# Fitting a helical minibinder to a pectinesterase inhibitor domain

A phenylalanine projects from an early helix of the target, a pectinesterase inhibitor domain-containing protein from the IRL clade of legumes. Its ring belongs to a hydrophobic surface of valines, leucines and isoleucines, bordered by polar and charged side chains.

Target sequence: MAASTYLSLSFVKMVAIEKTTKAQEYVKQMMNQYPSSQPIKLCATEKYDTLINQLKGVLIEDPDIIDMKAKYAADALDECETALAGEKIVNVSSIYTLNNNMMLLADIVRITASNI

Starting binder, 69 residues in three helices: MSFEELLDDAEDFIENNDIPSNIKLAVRLLVAFLRLTSESEDTSEDKASLREIKRELKEIDREQRRRRR

Predicted starting complex, target first:
Amino acid sequence: MAASTYLSLSFVKMVAIEKTTKAQEYVKQMMNQYPSSQPIKLCATEKYDTLINQLKGVLIEDPDIIDMKAKYAADALDECETALAGEKIVNVSSIYTLNNNMMLLADIVRITASNI
Amino acid sequence: MSFEELLDDAEDFIENNDIPSNIKLAVRLLVAFLRLTSESEDTSEDKASLREIKRELKEIDREQRRRRR
Repeated sequence: MAASTYLSLSFVKMVAIEKTTKAQEYVKQMMNQYPSSQPIKLCATEKYDTLINQLKGVLIEDPDIIDMKAKYAADALDECETALAGEKIVNVSSIYTLNNNMMLLADIVRITASNI
Repeated sequence: MSFEELLDDAEDFIENNDIPSNIKLAVRLLVAFLRLTSESEDTSEDKASLREIKRELKEIDREQRRRRR
């Protein structure tokens, strides 16, 4: 495996983790504004922690294991969005947008790792 | 180094090195995503471009699954 290929995965992971961490900070700011919203709290803490941990854990390994980690990340975002559907007062459209963008980043990381 | 220079350098890196074509495409899609999301406004053109990136990722994914079979 060429060093340039390995560096490509490292770059993609670094960018995805940085952007996802900043997105988590945004959702945490919303959690602080709306502290009674359990859906926002769930997304900001548990689900974005899971997403970041799965991104950090993507390695060059058996593609089935890479796919399993990607499923855990996707499930975390799905659970966040299921909870947000119960939020009837706070406008959470920005969190849906961030989730969409973070899922795209997670897909890029998965595909990069799977093609090494 | 500016953010735009970083993106240009990433594209130069993947073009000037022996990197599998699917990985080059994934990095190009990442760079495209970063350029679109670094702008201060969401436009209909930006949303259409993000949908195209998602479509291209689905094509890579479909091709990868065919190779596993």

All structures and outcomes here are computed rather than measured, reflecting how a prediction model judges each variant's interface.

At the start, the target's Phe11 meets Ala10 and Leu30 of the binder. The binder's second helix lays Ile23, Leu30, Phe33 and Leu34 along the site, while its third helix covers the target's Leu104, Ile108 and Ile111. A script chooses the swaps, and each mutant is made from and compared with the running best, initially the starting binder.

## 1. F13Y, I23F and K54Y

Binder Phe13, in helix 1, rests against the target's Ser4 and Leu7. Ile23, in helix 2, meets target Asn115 and Ile116, and Lys54, in helix 3, grazes target Asn100 and Leu104. Swapping all three is predicted to be deleterious, and no reliable bound arrangement emerges. The bulkier aromatic groups may crowd the interface, although none can be blamed individually.

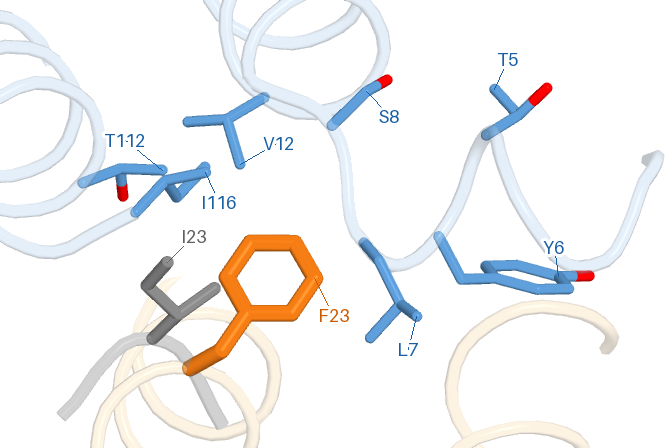
I23F, with the old side chain gray, the new one orange, and target residues including Thr5, Thr112 and Ile116 blue. Here and below, any dashes link polar atoms that lie close in one sampled model; the text goes by what most predictions agree on, which may be fewer bonds.

## 2. N16E

Asn16, in the binder's first helix, has no lasting contact with the target. Its replacement is predicted to be neutral. Glutamate finds no partner either, which probably explains why the added charge matters little. The starting binder remains the running best.

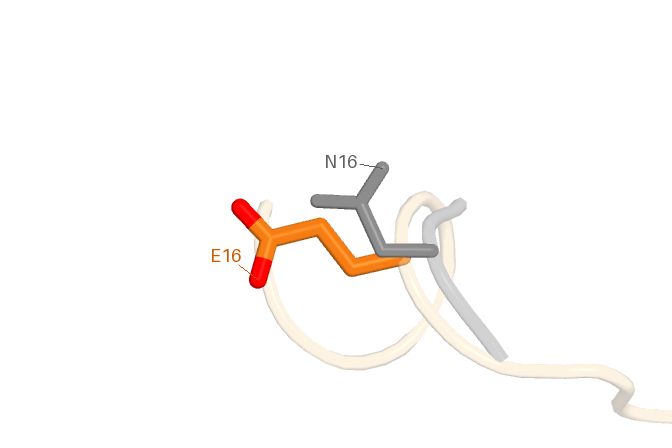
N16E, with no target residue near enough to draw.

## 3. S21I

Binder Ser21 lies at the beginning of helix 2 and does not engage the target. The prediction for isoleucine is beneficial, making this mutant the running best.

Ile21 also stays clear of the target, but binder Leu6 now reaches target Phe11, and binder Ile23 adds contacts with target Thr5 and Thr112. The effect therefore seems indirect, perhaps a small change in how the helices settle onto the site.

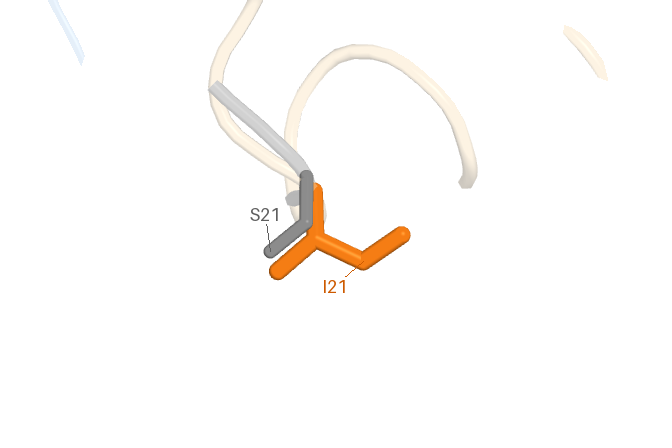
S21I, with no target residue within drawing range.

## 4. I19V

Ile19, in the loop before the binder's second helix, leans on the target's Ser4. Valine is just one carbon smaller, yet the swap is predicted to be deleterious and is dropped. The model no longer places the binder with confidence. The extra carbon may support the target contact or the shape of the loop itself.

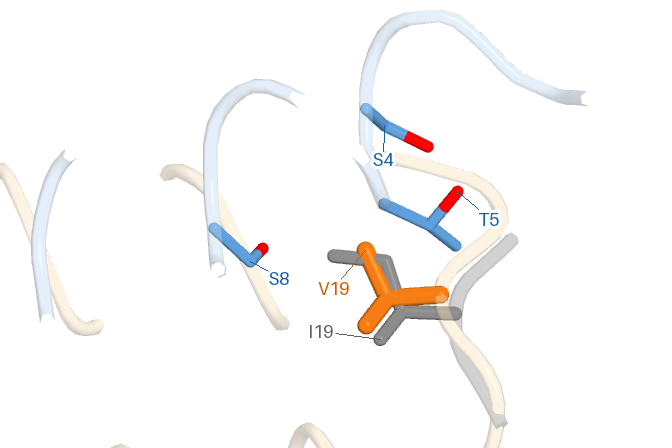
I19V beside the target's Ser4, Thr5 and Ser8.

## 5. A26F, F33V and D61F

In binder helix 2, Ala26 only brushes target Ile108, Ile111 and Thr112, whereas Phe33 lies against target Asn101, Leu104 and Leu105. Asp61, in helix 3, forms a salt bridge with target Arg110 and touches target Ile111.

This mutant is predicted to be strongly deleterious and yields no dependable complex. Crowding at position 26, a cavity at 33 and a lost charge pair at 61 are all plausible causes.

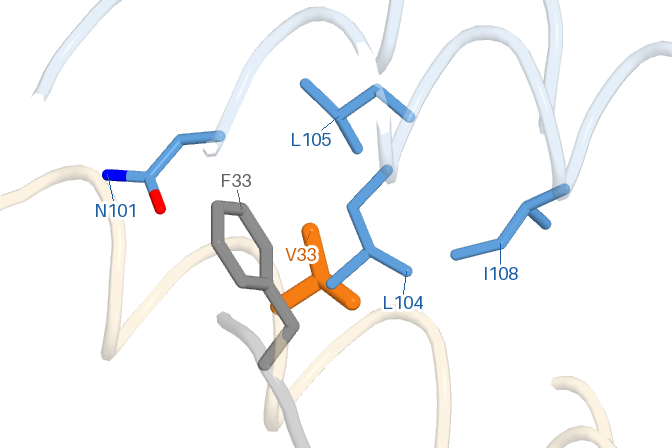
F33V among the target's Asn101, Leu104, Leu105 and Ile108.

## 6. N22Q, S38G and E41I

Binder Asn22, in helix 2, hydrogen-bonds to the target's Asn115. Ser38 and Glu41, in the loop after that helix, make no persistent target contact. Together the swaps are predicted to be strongly beneficial, and all three enter the running best.

Gln22 still touches target Asn115 but loses the hydrogen bond. Meanwhile the loop joins the interface. Binder Ile41 settles on target Ala23 and Leu98, and binder Thr43 on target Tyr26. Backbone hydrogen bonds link binder Gly38 and Ser40 to target Lys19, and binder Glu39 to target Lys22.

Glycine permits backbone angles that other residues resist, and isoleucine suits a nonpolar patch better than glutamate does. One may let the loop turn while the other anchors it, though their contributions are not separated.

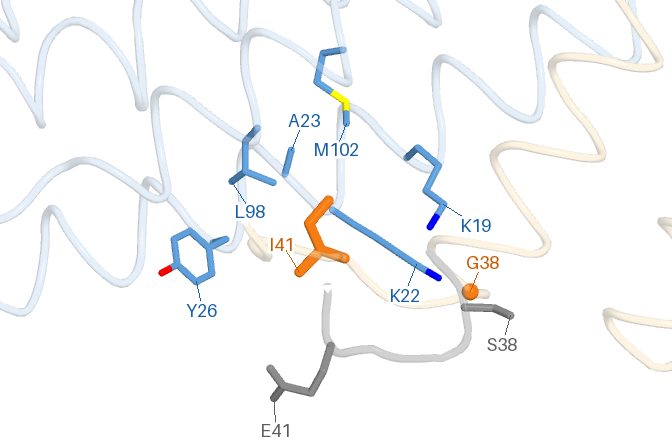
E41I and S38G near the target's Lys19, Lys22, Ala23, Tyr26 and Leu98, with the old binder laid onto the new pose.

## 7. I23V, T43N and K54M

Binder Ile23 now contacts target Thr5, Thr112, Asn115 and Ile116. The loop's Thr43 sits against target Tyr26, Ser94 and Leu98, and binder Lys54 against target Leu104. A strongly deleterious effect is predicted, so the running best stands.

Met54 keeps its predecessor's contact, but Val23 reaches only target Thr112 and Asn115, and Asn43 disengages. Backbone hydrogen bonds from binder Asp18, Gly38 and Glu39 disappear too. Looser packing at both ends of the site probably outweighs new contacts made by binder Leu29 and Arg68.

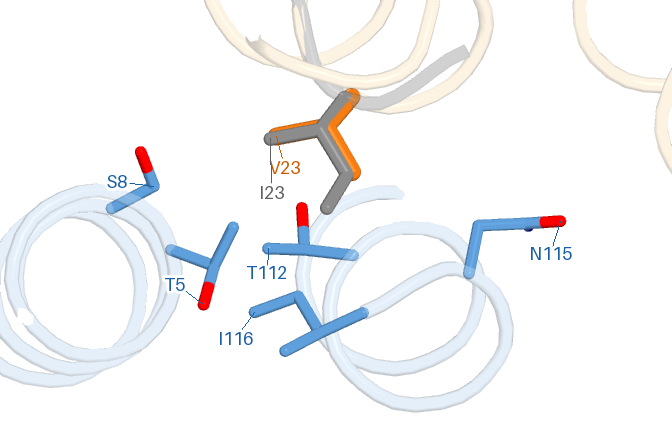
I23V with the target's Thr5, Thr112, Asn115 and Ile116.

## 8. K47Q

Lys47, in the loop leading to binder helix 3, has no regular partner on the target. Glutamine here is predicted to be neutral and is not kept.

Gln47 hydrogen-bonds to target Asn100, and other loop hydrogen bonds appear. However, binder Glu39 lets go of target Lys22, and helix 3 loses packing against target Asp107 and Ile111. The gains and losses may simply cancel.

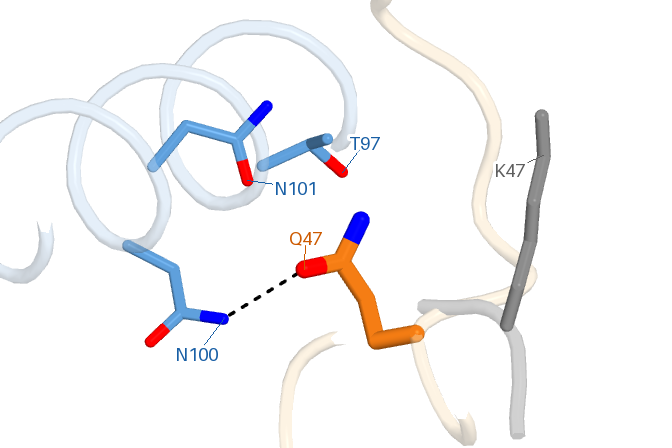
K47Q near the target's Thr97, Asn100 and Asn101.

## 9. I23Y, T43R and Q64N

Binder Ile23 nestles among target Thr5, Thr112, Asn115 and Ile116, and binder Thr43 covers the patch around target Tyr26. Gln64, in helix 3, hydrogen-bonds to target Ser114 and touches target Asn115. The combination is predicted to be strongly deleterious, leaving the binder's placement uncertain. Tyrosine and arginine may be too large for spaces that suit compact, branched side chains.

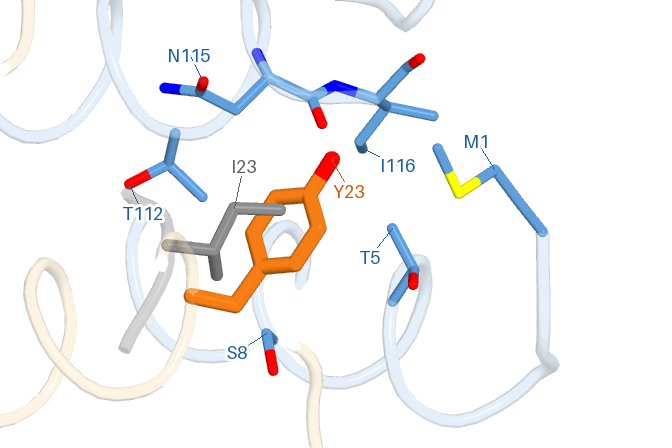
I23Y amid target residues including Met1, Thr5, Thr112 and Ile116.

## 10. S40D

Binder Ser40 holds the target's Lys19 through a backbone hydrogen bond. Aspartate at this loop position is predicted to be beneficial and joins the running best.

Asp40 preserves the backbone bond and adds a salt bridge to target Lys22. Because the swap comes alone, the gain belongs to it, and the likely reason is a negative charge placed beside the target's lysines.

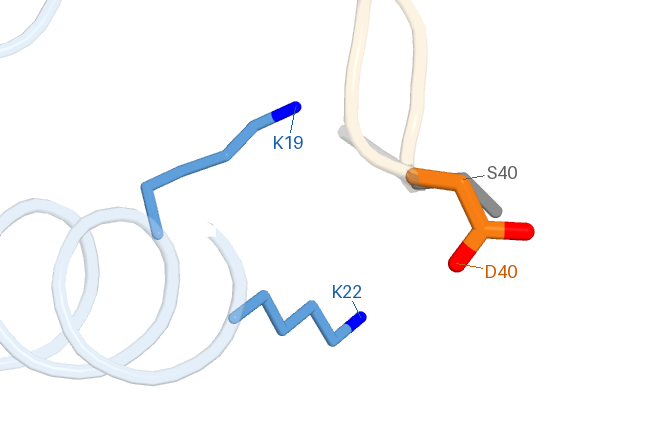
S40D alongside the target's Lys19 and Lys22.

## 11. I23K, D61E and Q64R

In the running best, Ile23 occupies its niche by target Thr112 and Ile116, Asp61 pairs with target Arg110, and Gln64 hydrogen-bonds to target Asn115. The predicted effect of swapping them is strongly deleterious, with no trustworthy complex to inspect. Burying lysine's charge at position 23 could be costly, but the longer side chains in helix 3 may also contribute.

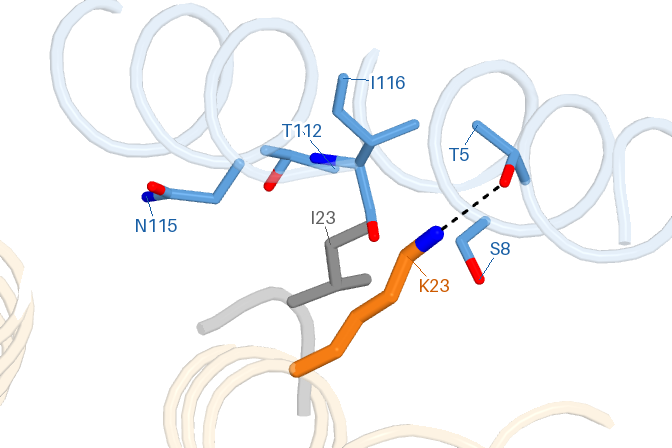
I23K near the target's Thr5, Thr112, Asn115 and Ile116.

## 12. A26L, I60V and R69Q

Binder Ala26 scarcely reaches target Ile108, Ile111 and Thr112. Ile60, in helix 3, presses on target Ile111, and the binder's terminal Arg69 has no steady partner. These swaps are predicted to be beneficial, and the mutant becomes the running best.

Leu26 fits against target Ile111, Thr112 and Asn115, while Val60 makes only glancing contact. Binder Gln64 shifts its hydrogen bond to the backbone of target Ser114, and binder Ile23 releases target Thr5. Leucine plausibly fills space that alanine leaves empty, with valine perhaps making room. Phenylalanine at 26 in mutant 5 is bulkier and has different companions, so the two outcomes need not conflict.

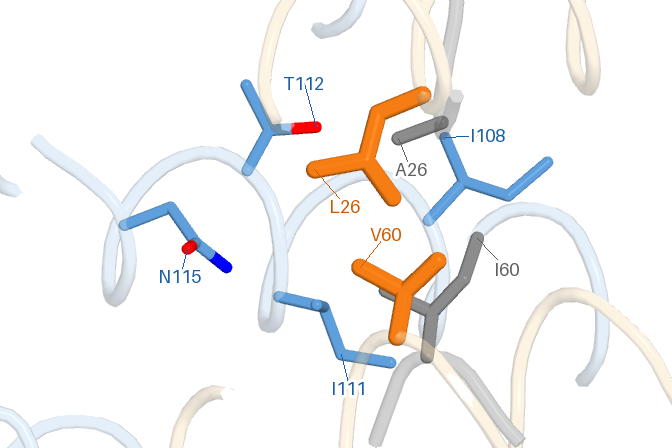
A26L and I60V with the target's Ile108, Ile111, Thr112 and Asn115.

## 13. Q22N, E39G and Q69R

Binder Gln22 now skims target Asn115, Glu39 bonds through its backbone to target Lys22, and binder Gln69 is free of lasting contacts. This mutant, which restores two starting residues, is predicted to be deleterious and is set aside.

Asn22 regains its hydrogen bond to target Asn115, but Gly39 only grazes target Lys19 and Lys22. A second consecutive glycine may leave the loop too flexible, although the reversions could share responsibility.

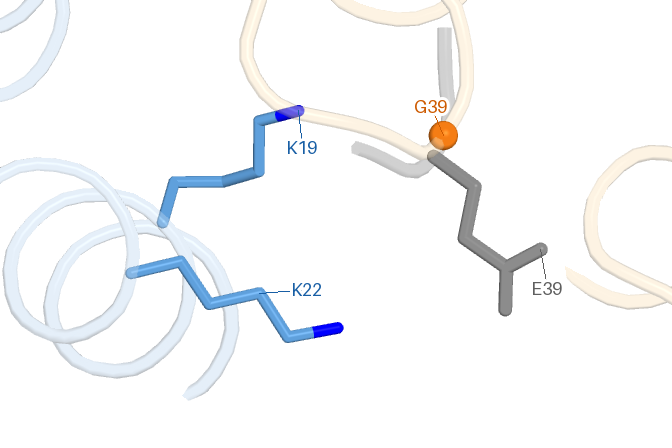
E39G next to the target's Lys19 and Lys22.

## 14. D18V, F33H and Q64G

Asp18, in the binder's first loop, makes a backbone hydrogen bond to target Ser4. Binder Phe33 covers target Asn101, Leu104 and Leu105, and binder Gln64 engages target Ser114 and Asn115. The prediction is strongly deleterious, and the model finds no convincing fit. Histidine is smaller and more polar than phenylalanine, so it may cover the leucines poorly, while glycine removes a contacting side chain and tends to weaken helices.

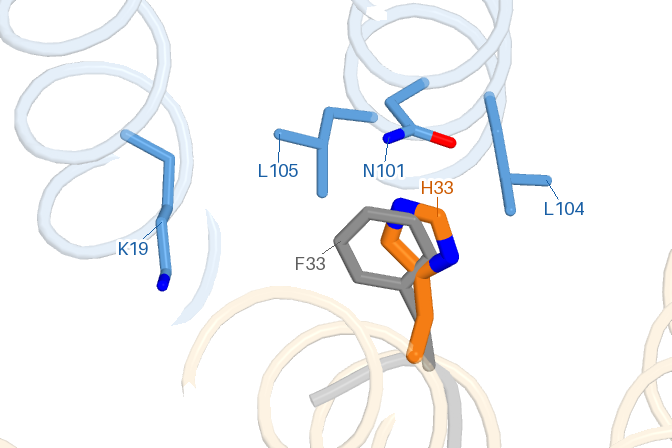
F33H with the target's Lys19, Asn101, Leu104 and Leu105.

## 15. I14L, I41T and I53L

Three binder isoleucines change. Ile14, in helix 1, lightly touches target Ser8; Ile41 lies against target Lys22, Ala23, Tyr26 and Leu98; and Ile53, in helix 3, meets target Leu104. The swaps are predicted to be strongly deleterious, and the bound geometry becomes uncertain. Threonine may undermine the loop's hydrophobic anchor, consistent with mutant 6, but the two leucines could also disturb packing.

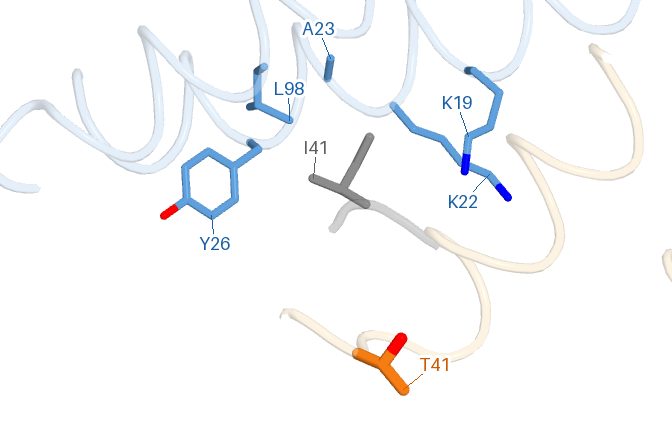
I41T near the target's Lys22, Ala23, Tyr26 and Leu98, with the mutant laid onto the earlier design's pose.

## 16. T43S, D61E and R68Y

Binder Thr43 touches target Tyr26, Ser94 and Leu98, and binder Asp61 pairs with target Arg110. Arg68, late in helix 3, rests on target Pro63 and forms salt bridges with target Asp64 and Asp67. Replacing them is predicted to be strongly deleterious.

Glu61 retains its salt bridge. Ser43 contacts target Ser94 and Thr97 but leaves Tyr26 and Leu98, and binder Tyr68 merely brushes target Ser114. The missing threonine methyl group and the lost arginine charge pairs are the likelier causes.

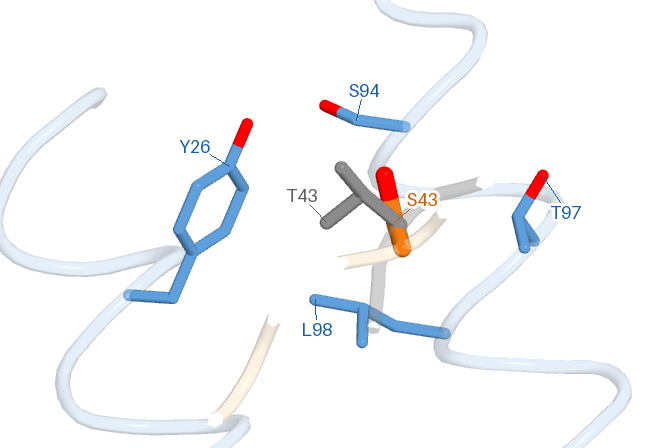
T43S among the target's Tyr26, Ser94, Thr97 and Leu98.

## What the target wants from a binder

The overall best is mutant 12, whose predicted interface is far better than the starting one. It carries S21I, N22Q, A26L, S38G, S40D, E41I, I60V and R69Q.

Final sequence: MSFEELLDDAEDFIENNDIPIQIKLLVRLLVAFLRLTGEDIDTSEDKASLREIKRELKEVDREQRRRRQ

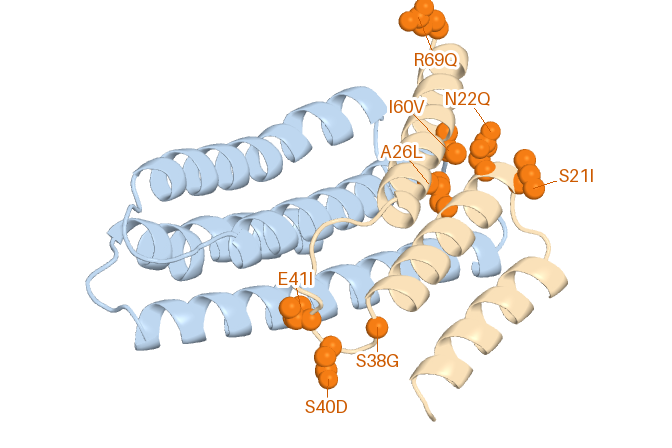
The final complex, with the target pale blue, the binder pale orange, and side chains that differ from the start as orange spheres.

The predictions favor a hydrophobic face on binder helix 2: Ile23 and Leu26 near target Thr112 and Asn115, Leu30 beside target Phe11, and Phe33 over target Leu104 and Leu105. Binder Ile53 and Leu57 widen this face. Isoleucine is preferred to valine at binder position 19, and to serine at 21, outside the contact surface.

They also favor an engaged loop after helix 2, with Gly38 bonding through its backbone, and Ile41 and Thr43 against target Tyr26 and Leu98. Aspartate suits binder position 40 near the target's lysines, although its salt bridge does not persist in the final model. Along helix 3, the favored design offers an acid at 61 to target Arg110, glutamine at 64 to target Ser114, and arginine at 68 to the target's aspartates.

The changes to avoid appear to be resizing or charging binder Ile23, shrinking Phe33, loosening the loop, and removing the polar contacts of helix 3. These cautions come from combined swaps, so each is less certain than the single-swap predictions at positions 19, 21 and 40.